# Nanobody mutations against a Paenibacillaceae post-transcriptional regulator

The target is a post-transcriptional regulator from Paenibacillaceae, or possibly one domain of it.

Target sequence: MDSTIEEMDGQELEEAIELLCCSKAEELRLVGYEHVTSKDVWNCISHKYEKHGVPQLHQLVNDILSLKATSFMNYMTLSAYRGSSF

Starting nanobody, numbered sequentially rather than by an antibody scheme: EVQLVESGGGLVQPGRSLTLSCAASGFTVSNVYMGWYRQAPGKQRELVAAIVGKFKYYADSVKGRFTISRDNAKNSIYLQMNSLRPEDTALYYCAAYIKSPRKMYWGQGTQVTVSS

Computed backbone of the complex, before any changes:
Amino acid sequence: MDSTIEEMDGQELEEAIELLCCSKAEELRLVGYEHVTSKDVWNCISHKYEKHGVPQLHQLVNDILSLKATSFMNYMTLSAYRGSSF
Amino acid sequence: EVQLVESGGGLVQPGRSLTLSCAASGFTVSNVYMGWYRQAPGKQRELVAAIVGKFKYYADSVKGRFTISRDNAKNSIYLQMNSLRPEDTALYYCAAYIKSPRKMYWGQGTQVTVSS
């Protein structure tokens, strides 16, 4: 399989991102971050894409699902120091 | 009603294999997020493997040893676990995220114990 095969449209990509971020948010809630939302997860992940854009779906799946609670917590802490809300 | 029922756990020696099954009812497993999670005593529940559409994910600790698969005809997912190690000992959960009603569903878990 070539991950660059373009069988997904923009809505299908958005749905995949939503599913992945929601499932990661549930994982983070289980470890004690009870108010985490899928938007928080997306904001955390998508910062690395600001310069070069969203990667191919395979890499995006890996980026979201490999996100660790400690990395997420570090992101949220840094964002709080800057006065940002995500 | 959504149900996920895991089976296939047991006690095995290091280096052996097991296959876990998760039978789903109340929804169709195709095109939803499904995953295998595990929780060892005193540890947090962690994602082991997931399947969403055509894409599969594996945690670094299990890459090359575990394989997730989906069988739409049996409305089930599986986790083939090869080269088992003592650190794989855990309660293994099947999970599904279903967009309507935007909720994560969990099975009861099946115990895997890897010991000499």

All structures and outcomes described here are computed predictions, and none has been measured experimentally.

## 1. Y33→E and F55→S

The first candidate combines Y33→E in CDR1 with F55→S in CDR2, and its predicted affinity is far lower than that of the starting nanobody, which remains the baseline. In that baseline, binder Y33 packs against target S23 and L65, while binder F55 covers target L57, H58 and V61. The candidate cannot be placed reliably on the target. Trading aromatic rings for a carboxylate and a small hydroxyl probably removes hydrophobic packing, though the two effects cannot be separated.

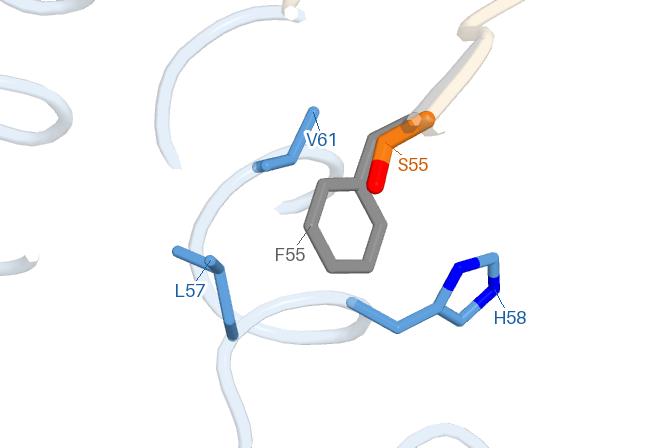
F55→S is overlaid on the baseline pose, with the old side chain in gray, the new one in orange and target L57, H58 and V61 in blue. The close-ups each come from a single predicted structure, whose polar contacts are dashed; the text goes by what most predictions agree on, which may be fewer bonds.

## 2. Y33→V and Y57→N

With Y33→V in CDR1 and Y57→N in CDR2, the modelled interaction gets much weaker. Both binder tyrosines normally meet target L65, with Y57 also reaching target S66. No dependable binding mode emerges, perhaps because the shorter replacements leave that leucine poorly covered.

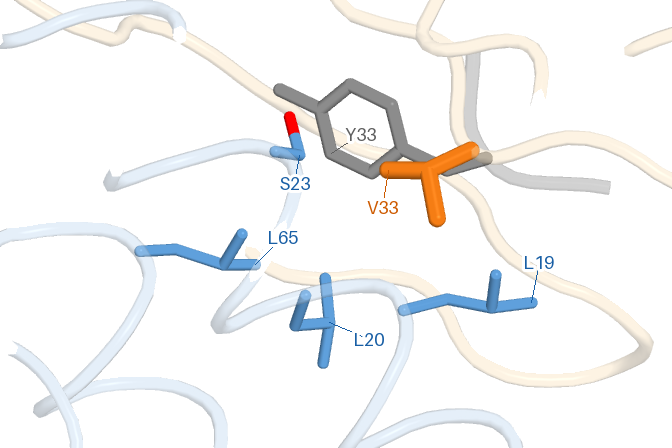
Y33→V is shown with target L19, L20, S23 and L65.

## 3. Y57→V and R102→Q

Pairing Y57→V in CDR2 with R102→Q in CDR3 gives a candidate that underperforms greatly in silico. Its position on the target is uncertain. Valine offers less surface than tyrosine to target L65 and S66, and neutral glutamine cannot reproduce the arginine's salt bridge to target E18, so either change could be responsible.

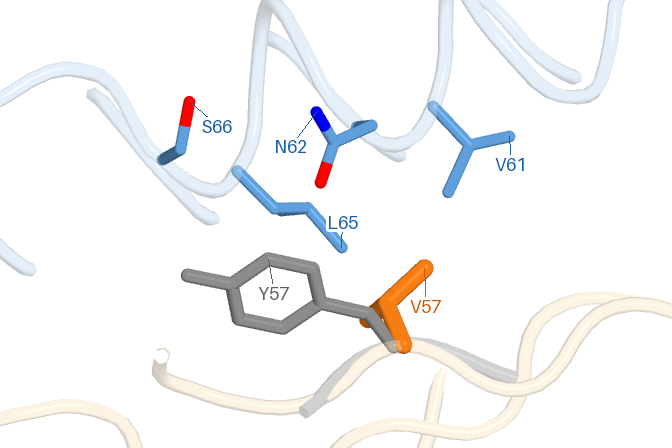
Y57→V is overlaid on the baseline pose beside target V61, N62, L65 and S66.

## 4. F55→L

The single CDR2 mutation F55→L is expected to give a stronger binder, and this candidate becomes the baseline. Leucine keeps the packing against target L57 and V61 but gives up H58. Elsewhere, binder V52 gains target L19, and binder Y97 gains target S23 and E26. Binder Q44 loses target V31, and binder K99 loses its salt bridge to target E15. The smaller aliphatic side chain may let the neighbouring loops settle more closely against the target's helices.

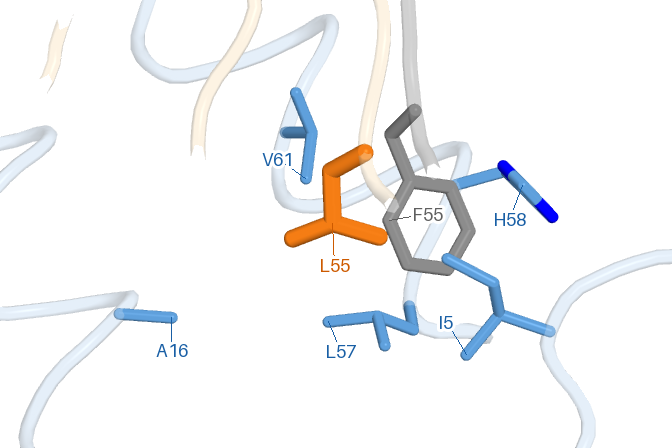
F55→L is shown among target I5, A16, L57, H58 and V61.

## 5. Y33→R and R102→Y

When Y33→R in CDR1 accompanies R102→Y in CDR3, predicted affinity is much lower. No credible complex is obtained. Arginine would bring a charge to where binder Y33 now lies against target L20, S23 and L65, a largely nonpolar site, while tyrosine at 102 forfeits the charge pairing with target E18.

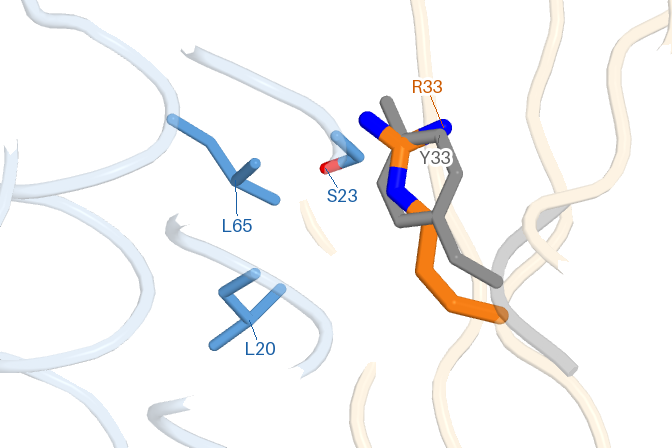
Y33→R is shown with target L20, S23 and L65.

## 6. L55→F and Y97→F

A candidate carrying the CDR2 reversion L55→F and the CDR3 mutation Y97→F underperforms in silico. Binder F55 recovers target H58, and binder Q44 recovers target V31. Without the hydroxyl, binder F97 retains target L19 and C22 but loses S23 and E26. Tyrosine also lacked that extra reach in the starting design, which had F55, so the loss may stem from the reversion rather than the missing hydroxyl.

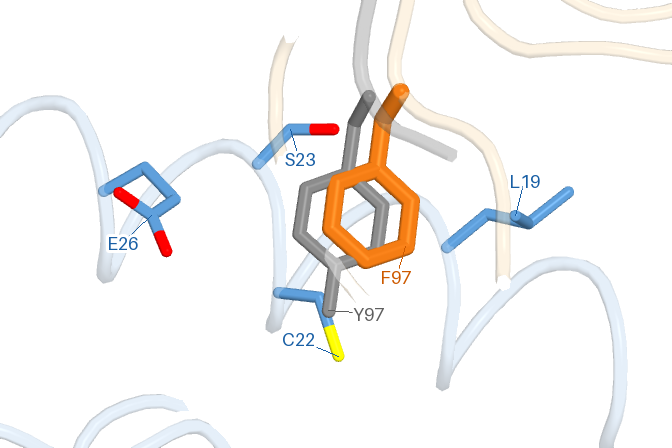
Y97→F is shown with target L19, C22, S23 and E26.

## 7. N31→K and K56→I

After N31→K in CDR1 and K56→I in CDR2, the modelled interaction gets stronger, and both mutations enter the baseline. Binder residue 31 only grazes target L19, whether asparagine or lysine. Binder K56 brushes target V61, whereas I56 has no persistent partner. Framework Q44 regains target V31, but the contacts at the mutated positions do not explain the improvement.

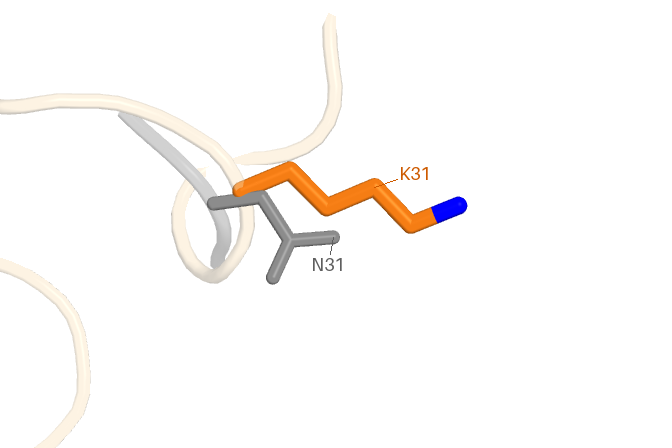
N31→K is shown with no target residue close enough to draw.

## 8. V52→A

On its own, V52→A in CDR2 is expected to yield a weaker binder. Valine packs against target L19 and L20, while alanine makes only glancing contact with L20, and binder Q44 again loses target V31. A lone methyl group appears too short to fill the space against these helical leucines.

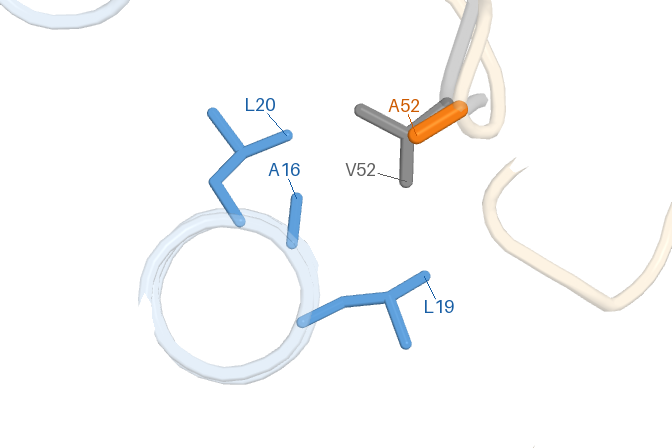
V52→A is shown with target A16, L19 and L20.

## 9. Y33→N and K54→R

Combining Y33→N in CDR1 with K54→R in CDR2 makes the modelled interaction far weaker. The candidate has no well-defined placement. Binder K54 has no lasting target contact and arginine preserves its charge, so the likelier cause is the removal of the ring that covers target L20, S23 and L65.

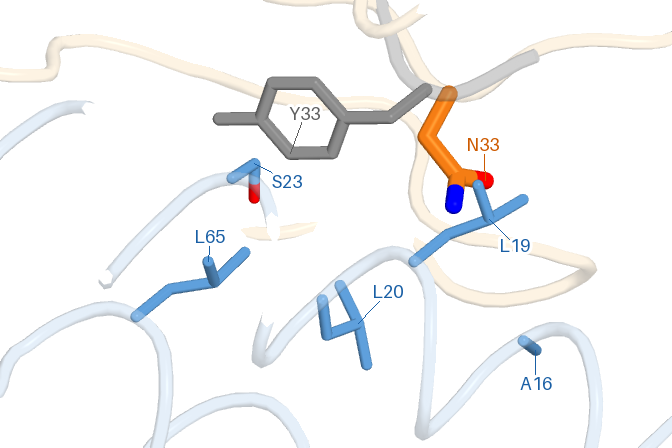
Y33→N is overlaid on the baseline pose near target A16, L19, L20, S23 and L65.

## 10. V52→D

With V52→D alone in CDR2, predicted affinity is far lower. The nanobody no longer docks convincingly. Aspartate is close to valine in size, but would press a charge against target L19 and L20. The cost of stripping water from an unpaired carboxylate plausibly explains why this is more damaging than alanine.

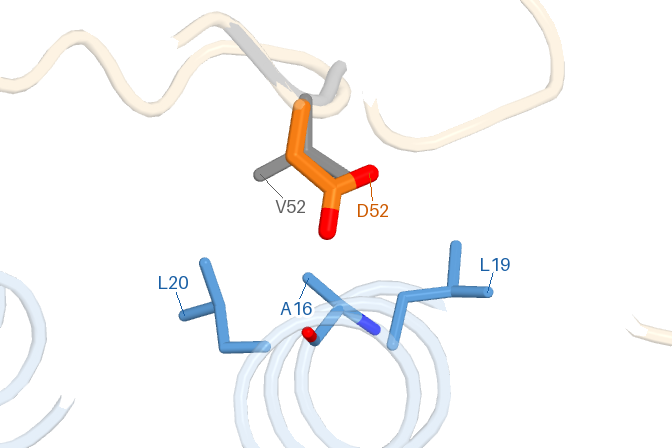
V52→D is overlaid on the baseline pose beside target A16, L19 and L20.

## 11. Y33→N and Y97→T

The candidate with Y33→N in CDR1 and Y97→T in CDR3 underperforms by a wide margin in silico. Binder N33 touches target L19 in place of L20, S23 and L65. Binder T97 keeps target L19 and C22 and hydrogen-bonds to S23, but no longer reaches E26. Binder Y37 gains a hydrogen bond to target E27 and binder R102 meets target C22, while binder K99 loses its salt bridge to target E18. The new contacts apparently cannot make up for the lost aromatic packing and charge pairing.

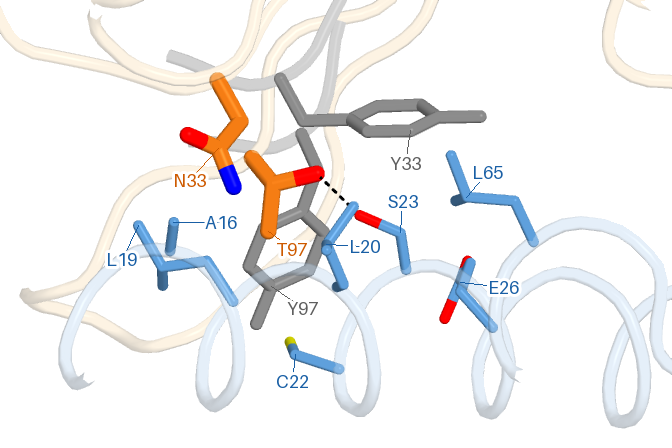
Y97→T and Y33→N are shown with target A16, L19, L20, C22, S23, E26 and L65.

## 12. Y33→S and R102→T

Together, Y33→S in CDR1 and R102→T in CDR3 are expected to produce a much weaker binder. The bound geometry is unresolved. Serine is presumably too small to span target L20, S23 and L65, and threonine has neither the length nor the charge that arginine offers target E18.

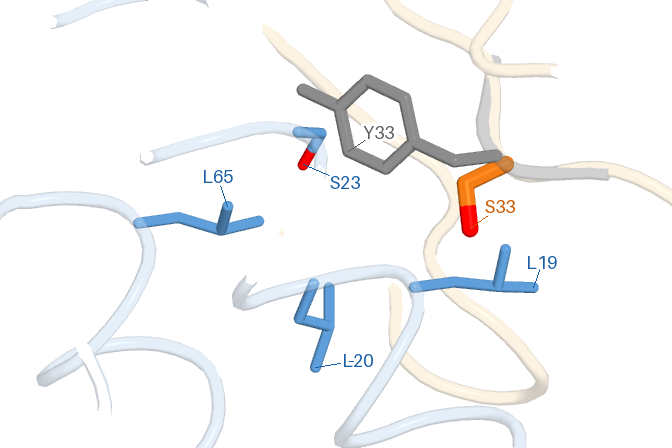
Y33→S is overlaid on the baseline pose near target L19, L20, S23 and L65.

## 13. Y33→F and L55→F

Under Y33→F in CDR1 and L55→F in CDR2, the modelled interaction gets much weaker. Binder F33 preserves the tyrosine's packing against target L20, S23 and L65. Binder L55 reaches target M8 as well as L57 and V61 in the current baseline, and F55 loses M8. This points toward position 55, although a role for the hydroxyl at 33 is not excluded.

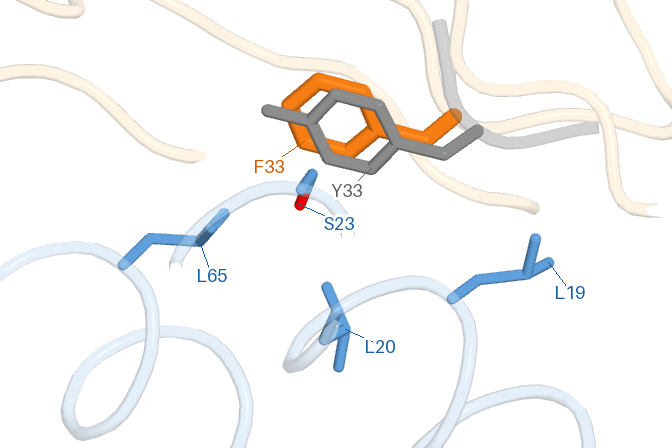
Y33→F is shown with target L19, L20, S23 and L65.

## 14. L55→G and Y97→P

For L55→G in CDR2 with Y97→P in CDR3, predicted affinity is sharply lower. No trustworthy arrangement is found. Glycine removes the side chain that meets target M8, L57 and V61. Proline removes the ring lying along target L19, C22, S23 and E26, and may also distort the base of CDR3.

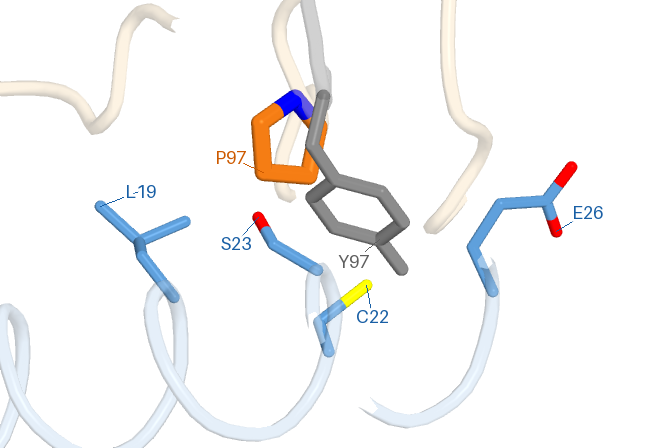
Y97→P is shown with target L19, C22, S23 and E26.

## 15. L55→F

Tested alone, the CDR2 reversion L55→F underperforms heavily in silico. Phenylalanine again holds target L57 and V61 but loses M8, and a new contact between binder Y33 and target L19 does not compensate. This hydrophobic patch seems to fit a branched leucine better than a flat ring. The reversion could therefore account for candidate 13 without any penalty from Y33→F.

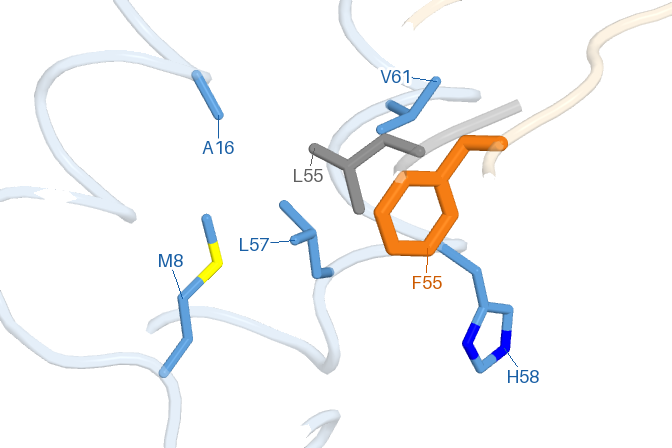
L55→F is shown among target M8, A16, L57, H58 and V61.

## 16. V52→I and K54→R

With the CDR2 mutations V52→I and K54→R, predicted affinity is lower. Although larger than valine, binder I52 keeps target L19 and loses L20. Neither lysine nor arginine at 54 engages the target steadily. Alongside the alanine and aspartate results, this suggests that position 52 depends on shape as well as hydrophobicity, though isoleucine is not tested alone.

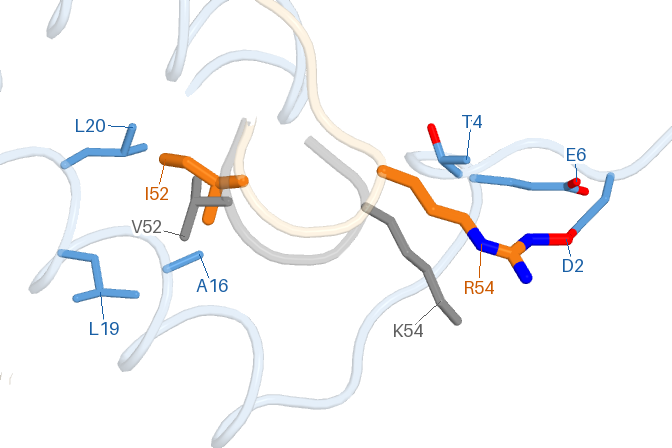
V52→I and K54→R are shown with target D2, T4, E6, A16, L19 and L20.

## 17. K54→Q and K103→R

Introducing K54→Q in CDR2 and K103→R in CDR3 leaves the modelled interaction essentially unchanged, and the baseline is retained. Neither binder position makes sustained contact with the target before or after mutation, which probably explains the tolerance.

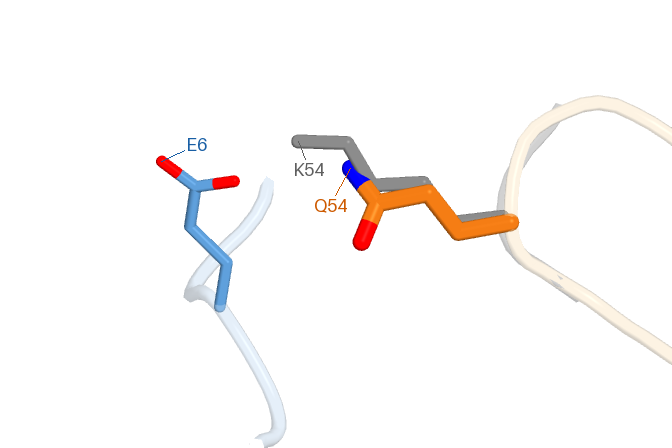
K54→Q is shown with target E6.

## 18. A50→T and L55→F

The candidate bearing A50→T and L55→F, both in CDR2, is expected to be a far weaker binder. It adopts no reliable pose. Binder A50 lies just within reach of target L65, so a branched threonine might crowd that spot, but the reversion at 55 is already costly alone.

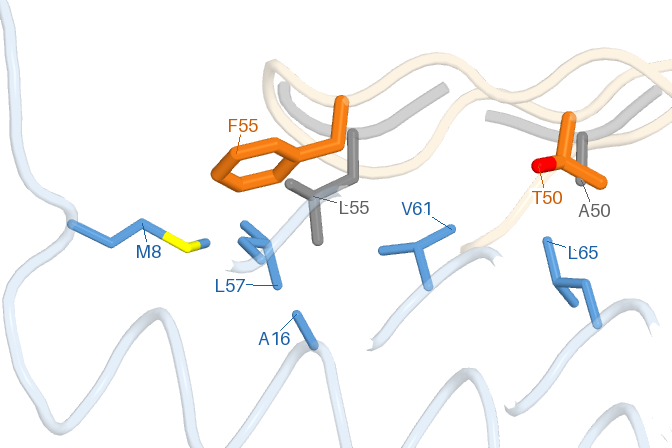
L55→F and A50→T are shown with target M8, A16, L57, V61 and L65.

## 19. G53→Y and K54→G

With G53→Y and K54→G in CDR2, the candidate outperforms the baseline in silico and replaces it. Neither original residue has a steady target partner. Binder Y53 now packs against target M8, E12, E15 and A16, binder G54 skims target T4, I5 and M8, and binder V52 gains target A16. The ring plausibly extends the interface along the helix, while glycine may give the loop room to turn, but their contributions are not separated.

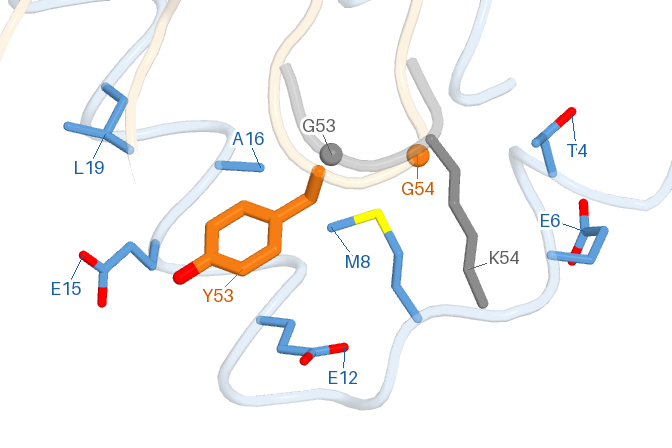
G53→Y and K54→G are shown with target T4, E6, M8, E12, E15, A16 and L19.

## Final design and target preferences

Candidate 19 is the best design overall, carrying N31→K, G53→Y, K54→G, F55→L and K56→I. Its predicted affinity is far higher than that of the starting nanobody, and its interface is modelled with confidence.

Final sequence: EVQLVESGGGLVQPGRSLTLSCAASGFTVSKVYMGWYRQAPGKQRELVAAIVYGLIYYADSVKGRFTISRDNAKNSIYLQMNSLRPEDTALYYCAAYIKSPRKMYWGQGTQVTVSS

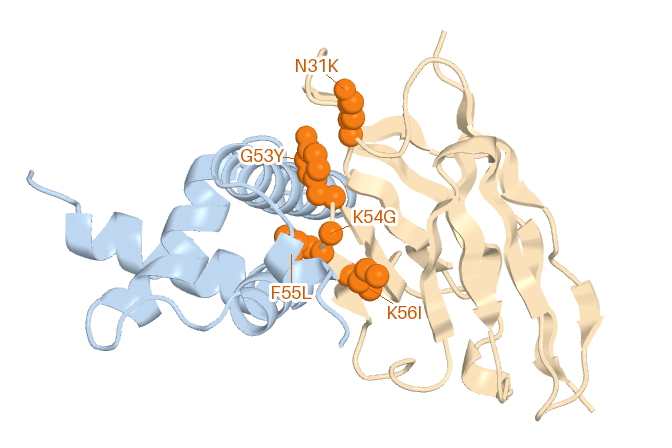
The final complex is shown with the target in pale blue, the binder in pale orange and the side chains that differ from the start as orange spheres.

The predictions favor closely fitted hydrophobic packing on the target's helices. The clearest evidence, from single mutations, supports valine at binder position 52 against target L19 and L20, and leucine at binder position 55 against target M8, L57 and V61. Tyrosine at 53 together with glycine at 54 extends this surface. Binder K31 and I56 are also favored as a pair, for reasons the contacts leave unclear.

Around this core, the favored designs keep binder Y33 on target L20, S23 and L65, binder Y57 on target L65 and S66, and binder Y97 along target L19, C22, S23 and E26. Positively charged binder K99 and R102 pair with target E18. Support here is less direct, since K99 is never mutated and the others change only in combination. Binder Q44, L47, M104 and W106 add packing but are untested.

The predictions disfavor shrinking or charging position 52 and restoring phenylalanine at 55. They also disfavor every combination that replaces an interface tyrosine with a nonaromatic residue or removes the charge at 102.